Substitutions in a minibinder against a bacterial DUF29 domain-containing protein

Target sequence: MNKIKYEEDYYLWTQTMVEKFKNKDYLNIDWDNLIEEIEDLGKSQKRAVESLLLRLTEHILKLKYWETERERNKKHWQSEVVNFLVLLRKRLKESPSLKNNLAEIYEETLLDSKRSMSKLFDLPEQIELTLAQVLDEDWFPN

Starting binder: MEFDFSNADDLQRAAIQILRALARRYGGKNGGPDFGFSLDDFRDLFKDFDPETFFIDLKDFLLDMKKYVESLA

In silico complex, binder last:
């Protein structure tokens, strides 16, 4: 029954679970879907940081290596870097745990950004772009 | 707000607040929560909220409670 309501009427499912918690009716709680929702909430927070870091890194690669488009787009790309950095820093300030894990997240993000940007312009095989450089608001590649 | 998940009343309060927040933010096409569920929805609800540790600790505690409750049935 709880699974059917979860899939058919999410709002009603949440209200039913609230009442079960209020009444301490733990045997009738839909544990599997509740645990899945909590796990999804945690994953969505990490995915927001990953997306911001990816977009930031992509724009830094554009600024540094997309020479044919740089003059036309430089101010736009620099503006987006500032915006992504502001949003990313806000998230990291609010989640010290994600900040502490950021280096691991960046390893995958750099690889993903190189893969996506290589479809648009040529990248050297060796790219030196540290997480510290990506997070440095006073640093813009020439 | 600090959570002590060894305390059943704190678990109850956390679960109720999370379920109410999910009900307000429902927007998924297939009846599930929106992928883009925002940290902003929780910062006003919980003082000193760190989503990484909070949701991890809550999930682990709910798993333990499920095992306990199932052992009684």
């Amino acid at each position: 029954m709880n699974k059917i309501k979860y899939e058919e009427d999410y709002y009603l499912w949440t209200q039913t679970m609230v009442e079960k918690f209020k009444n301490k009716d733990y045997l009738n709680i839909d544990w599997d879907n509740l645990i899945e929702e909590i796990e999804d909430l945690g994953k969505s927070q990490k995915r927001a940081v990953e997306s911001l870091l990816l977009r930031l890194t992509e724009h830094i690669l554009k600024l540094k290596y997309w020479e044919t488009e740089r003059e036309r787009n430089k101010k736009h790309w620099q503006s987006e870097v500032v915006n992504f950095l502001v949003l990313l820093r806000k998230r990291l300030k609010e989640s010290p745990s994600l900040k502490n894990n950021l280096a691991e997240i960046y390893e995958e993000t750099l690889l993903d950004s190189k893969r996506s940007m290589s479809k648009l312009f040529d990248l050297p095989e060796q790219i030196e772009l540290t997480l510290a450089q990506v997070l440095d608001e006073d640093w813009f590649p020439n | 707000m600090e959570f002590d998940f060894s305390n059943a009343d704190d678990l109850q309060r956390a679960a109720i607040q999370i379920l109410r927040a999910l009900a307000r933010r429902y927007g998924g096409k297939n009846g599930g929560p929106d992928f883009g569920f925002s940290l902003d929805d929780f910062r006003d609800l919980f003082k000193d909220f760190d989503p990484e540790t909070f949701f991890i600790d809550l999930k682990d505690f709910l798993l333990d409670m499920k095992k306990y409750v199932e052992s009684l049935a």

Every structure and effect here is computed, from comparisons of predicted interfaces, and none is measured.

1. All told, the R20M, F37L, L58P variant is predicted to bind far more weakly than the starting baseline. The model cannot place it reliably, so its contacts are unknown. Binder Leu58 originally rests against target Ile38 from within the second helix, and proline probably disrupts that helix, though the other substitutions may contribute.

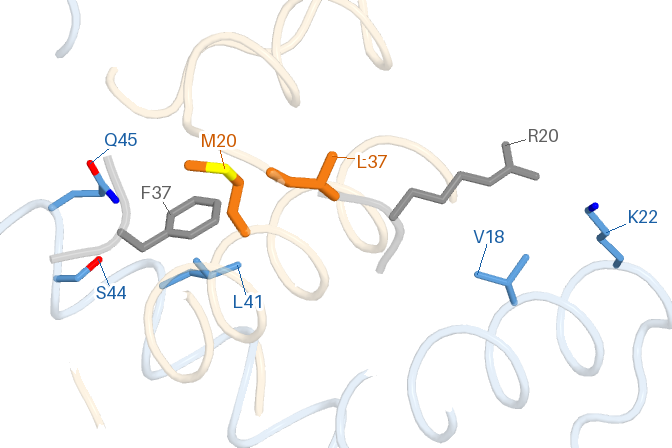
F37L and R20M overlaid on the earlier pose near target Lys22 and Leu41, with old side chains gray, new ones orange and target residues blue. Dashes in these pictures mark polar contacts in a single prediction; some don't hold up in repeat predictions, and the text doesn't count them.

2. R20E, P51L and L63T render the binder more potent in the prediction. In the first helix, Glu20 replaces a like-charge pairing with target Lys22 by a salt bridge. Leu51, unlike proline, has a backbone NH, and it forms a backbone hydrogen bond with target Glu94. Both plausibly help, while Thr63 only grazes target Ile35. All three enter the baseline.

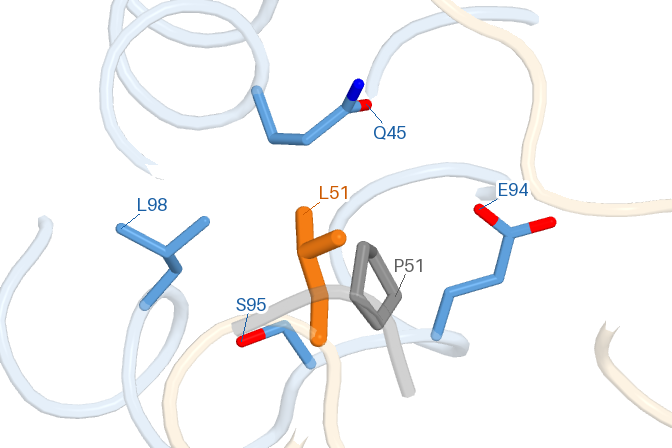
P51L with target Gln45, Glu94, Ser95 and Leu98.

3. The binder is altered by E20W and Y26L, and its modelled grip loosens. Trp20 gives up the salt bridge to target Lys22 and finds no lasting partner, the likelier cause, since binder Leu26 still meets target Tyr10. The baseline stays.

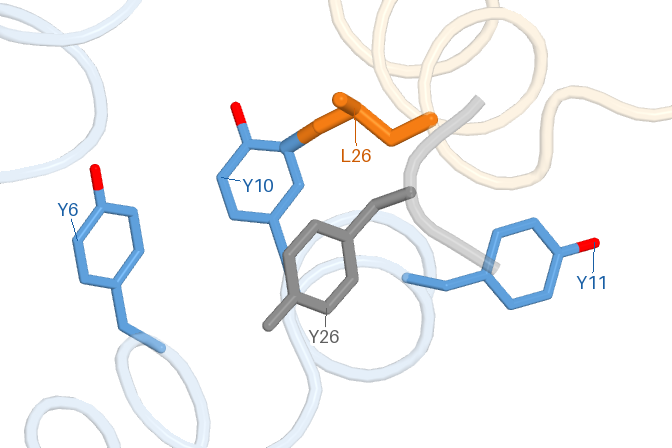
Y26L with target Tyr6, Tyr10 and Tyr11.

4. D34Q, R43Q and M65I seem to diminish predicted affinity, and are dropped. Binder loop positions 34 and 43 have little contact before or after. Met65 reaches both Tyr26 and Trp31 of the target, whereas the shorter, branched Ile65 reaches only Trp31, which may explain the loss.

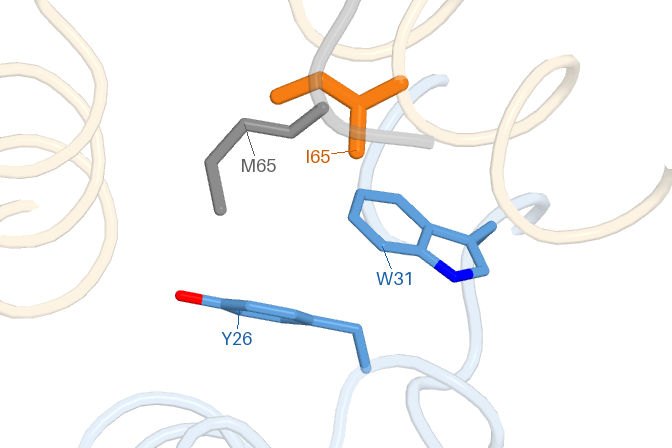
M65I with target Tyr26 and Trp31.

5. All told, the A15T, A23G, K59A variant is expected to bind more strongly. Thr15 reaches target Phe21 and Leu34, where the baseline's alanine has no consistent contact. Ala59 sits against target Ile38 and Glu39 instead of Ile35 and Glu39, and Gly23 only brushes the target. A snugger hydrophobic fit may be responsible, though no substitution is tested alone. This becomes the baseline.

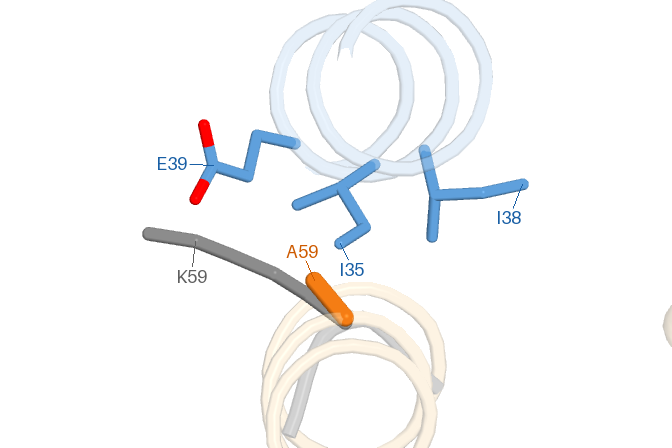
K59A with target Ile35, Ile38 and Glu39.

6. Q12V, R43M and K66R render the binder about as potent as before in the model. Val12 gives up a hydrogen bond to target Tyr26, and binder position 43 stays off the interface. Arg66 preserves lysine's salt bridge to target Asp32 and contact with Trp31, so either positive side chain appears to serve. The baseline is unchanged.

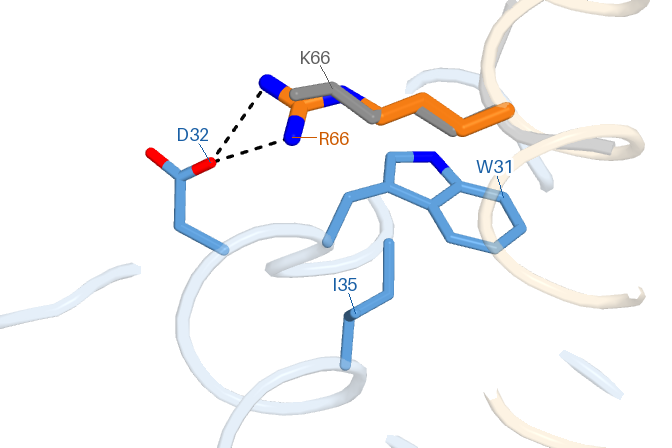
K66R with target Trp31, Asp32 and Ile35.

7. With L39S, I56E and T63I, the binder's computed grip stays much as it was. In the loop, Ser39 loses a backbone hydrogen bond to target Glu94, while Ile63 restores packing against target Ile35. These may cancel, or both may be minor. Binder position 56 has no stable contact either way. None is kept.

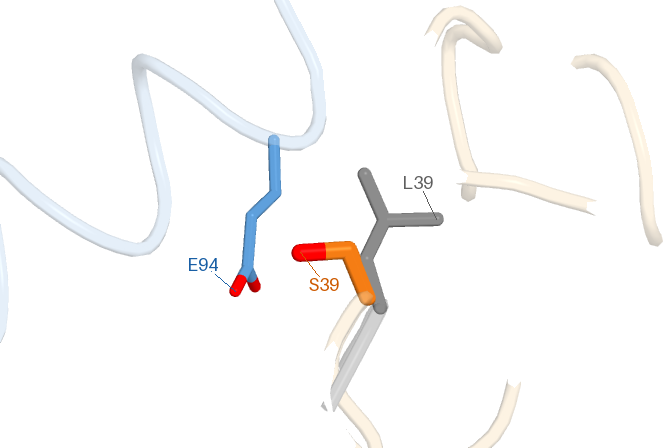
L39S with target Glu94.

8. F35P, L39S and E52A seem to leave predicted affinity intact, so the baseline stands. Pro35 finds target Leu41, and this time Ser39 hydrogen-bonds to target Glu94. Ala52 loses the hydrogen bond to target Ser97 but retains its packing against Gln45 and Leu98 and its backbone bond to Ser95, suggesting that the carboxylate is dispensable.

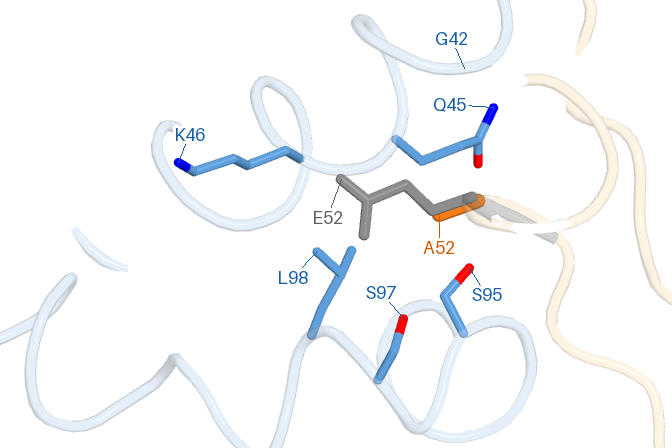
E52A with target Gln45, Ser95, Ser97 and Leu98.

9. All told, the L19Y, M65L variant is predicted to bind far more weakly and is discarded. No trustworthy binding arrangement emerges. In the baseline, binder Leu19 nestles among target Trp13, Met17, Val18, Phe21 and Leu34. Tyrosine is probably too large and polar for that pocket, although replacing Met65 could also cost something.

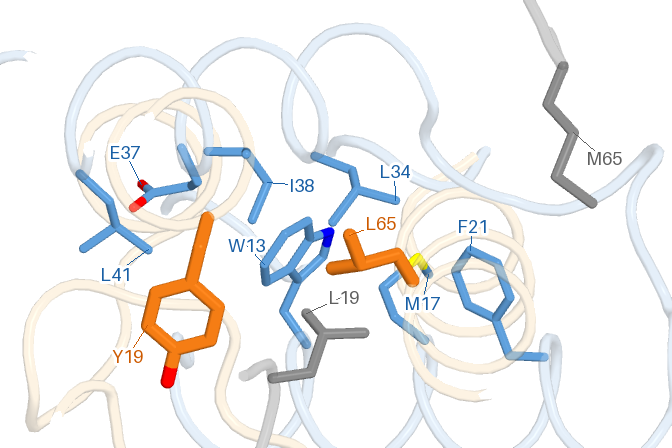
L19Y and M65L overlaid on the earlier pose, with target Trp13, Met17, Phe21 and Leu34.

10. I18W, F35M and L58Y render the binder far less potent by prediction, again without a dependable pose. Binder Ile18 and Leu58 normally meet target Ile38 from different helices. Aromatic rings there could crowd the interface or the binder's own core, while loop residue Phe35 has little target contact to lose. The baseline stays.

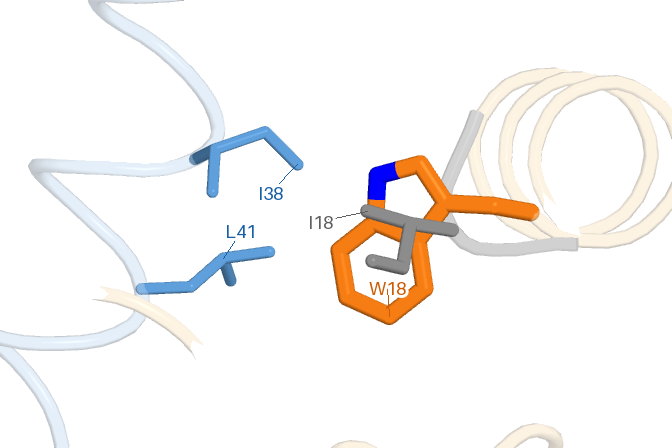
I18W with target Ile38 and Leu41.

11. The binder is altered by Q12M and L19W, and its predicted grip loosens greatly. Met12 still touches target Phe21 and Tyr26, without the hydrogen bond. Trp19 loses target Met17 and Val18 while picking up Thr14, and nearby binder Ile16 and Leu22 also lose contacts. Together with design 9, this suggests a pocket too small for aromatics. Neither is kept.

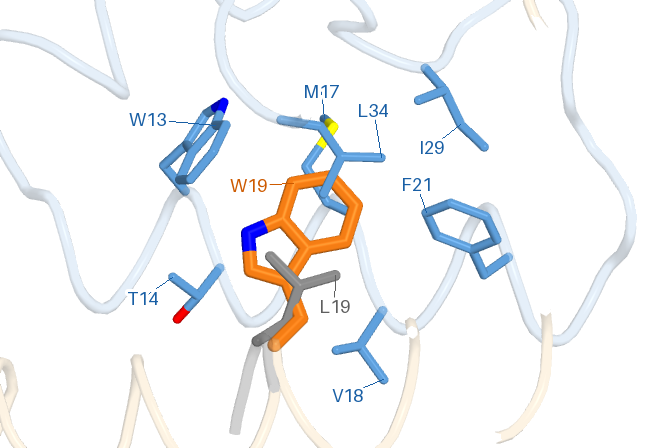
L19W with target Trp13, Thr14, Met17, Val18, Phe21 and Leu34.

12. L22T, F49N and L62V seem to diminish computed affinity, and are dropped. Yet Thr22 adds a hydrogen bond to target Tyr10, Val62 adds target Ile35 and Ile38, and Asn49 remains marginal. These contacts do not explain the decline. Smaller side chains may unsettle the fold, as binder Ile18 and Phe55 both lose target Ile38.

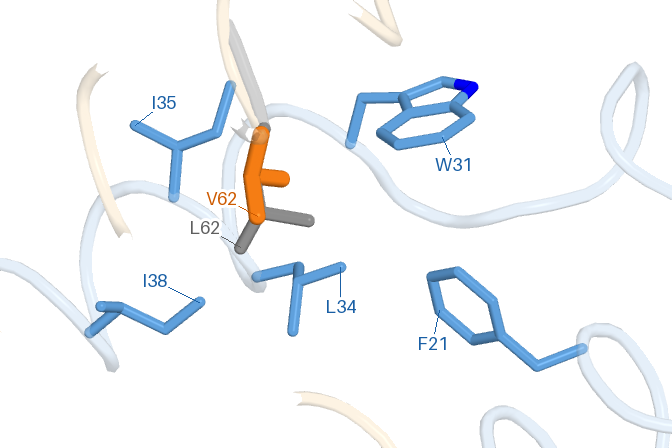
L62V with target Trp31, Leu34, Ile35 and Ile38.

13. All told, the Q12E, D50L variant is expected to bind more weakly. Glu12 keeps glutamine's contacts, which points toward the other substitution. Just before the binder's second helix, Asp50 hydrogen-bonds to target Ser97 and its backbone. Leucine's side chain cannot do that and touches only target Pro96, and binder Glu52 also loses its bond to Ser97. The baseline stays.

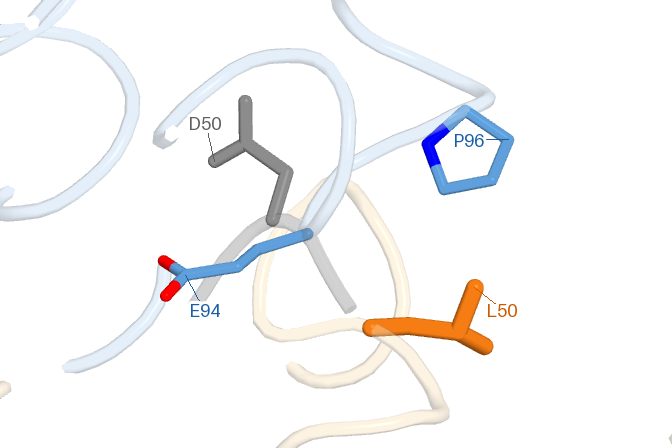
D50L with target Glu94 and Pro96, the old binder overlaid on the new pose.

14. Q12V and L39S render the binder more potent in the model. Val12 keeps target Phe21 but loses target Tyr26, and Ser39 lets go of target Glu94, so the contacts offer no explanation. Each has already appeared in designs with no net change, making the gain hard to assign to either. Both join the baseline.

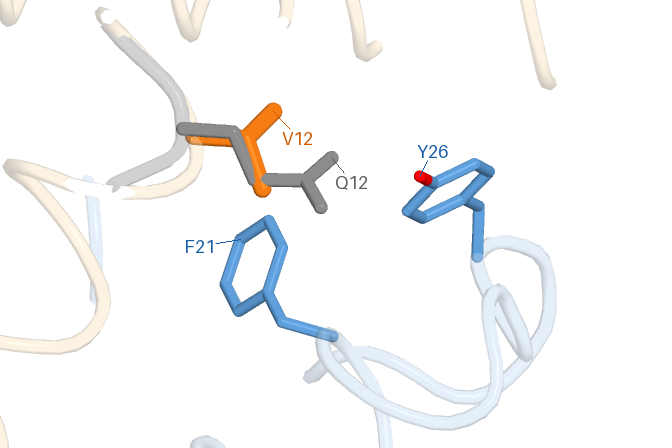
Q12V with target Phe21 and Tyr26.

15. With Y26H and E52L, the binder's modelled grip is essentially unchanged. Binder His26 lies against target Tyr10, which the tyrosine only skims. Leu52 trades the hydrogen bond to target Ser97 for contact with Gly42 and keeps the backbone bond to Ser95, much as alanine does in design 8. The baseline stays.

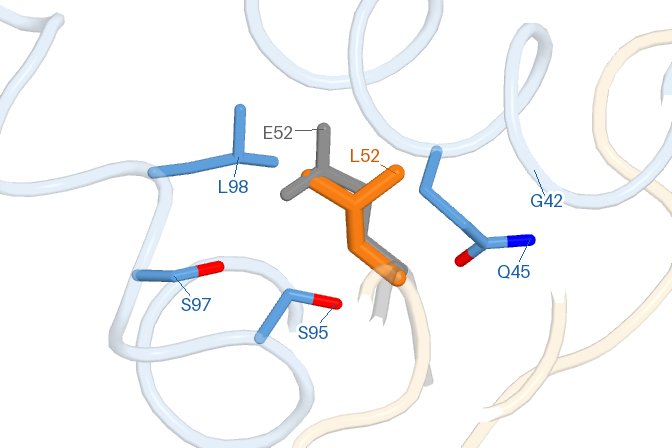
E52L with target Gly42, Gln45, Ser95, Ser97 and Leu98.

16. D40E, E52L and K66R seem to leave predicted affinity intact. Binder loop position 40 makes no regular contact with either acidic side chain. Leu52 repeats its trade, and Arg66 holds target Trp31 and Asp32 as lysine does. None is carried forward.

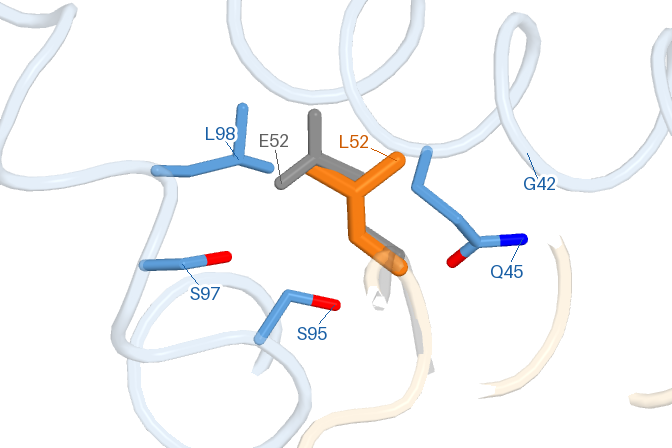
E52L beside target Gly42, Gln45, Ser95, Ser97 and Leu98.

17. All told, the Y26H, E52L, K66R variant is predicted to bind about as well as the baseline, which stands. Binder His26 now has no consistent contact, and Leu52 behaves as before. Only K66R separates this from design 15, so the similar outcome supports arginine and lysine being interchangeable opposite target Asp32.

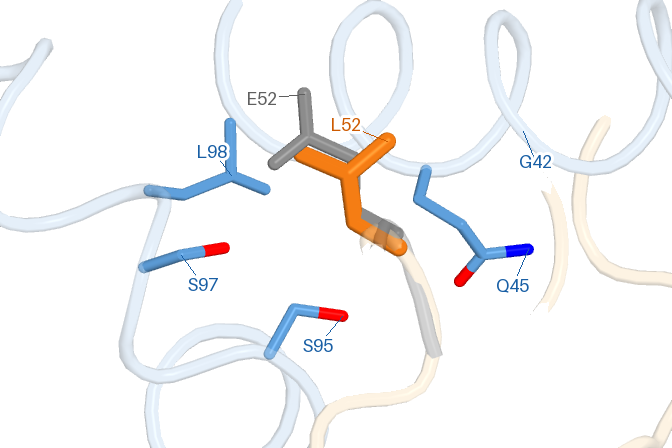
E52L and target residues Gly42, Gln45, Ser95, Ser97 and Leu98.

The best overall is design 14, predicted to bind far more strongly than the start, with a confidently modelled interface. It carries Q12V, A15T, R20E, A23G, L39S, P51L, K59A and L63T.

Final binder: MEFDFSNADDLVRATIQILEALGRRYGGKNGGPDFGFSSDDFRDLFKDFDLETFFIDLADFLTDMKKYVESLA

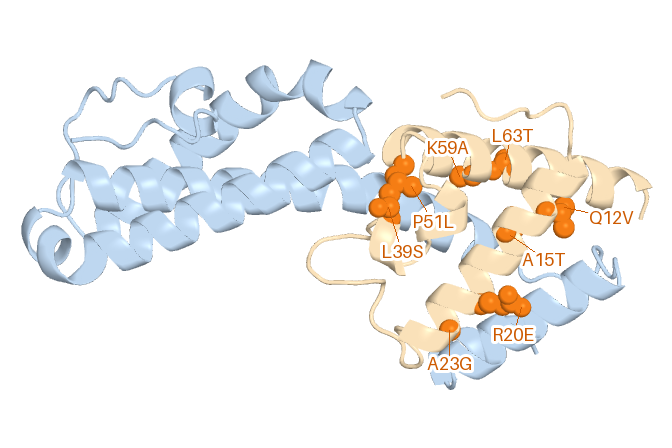
The final complex, with the target pale blue, the binder pale orange and side chains that differ from the start as orange spheres.

The predictions favor two helices presenting moderately sized hydrophobic side chains. On the binder's first helix, Leu19 fills the pocket formed by target Trp13, Met17, Val18, Phe21 and Leu34, with Val12, Thr15 and Ile16 around target Phe21. Binder Ile18, Leu58, Ala59 and Leu62 cover target Ile38, Phe55 lies on target Leu41 and Gly42, and the long Met65 spans target Tyr26 and Trp31.

Around these, the favored binder has a negative residue at 20 for target Lys22, lysine or arginine at 66 for target Asp32, aspartate at 50 for target Ser97, and a residue at 51 whose backbone can bond to target Glu94. Binder position 52 tolerates glutamate, alanine or leucine, and the loop positions 40 and 43 appear permissive.

The predictions most strongly disfavor designs with aromatics at binder positions 18, 19 or 58, or proline at 58. Designs that replace Glu20 or Asp50 with hydrophobic residues, replace Met65, or shrink Leu22 and Leu62 also fare worse. Since substitutions always come in groups, these preferences for individual positions remain inferences.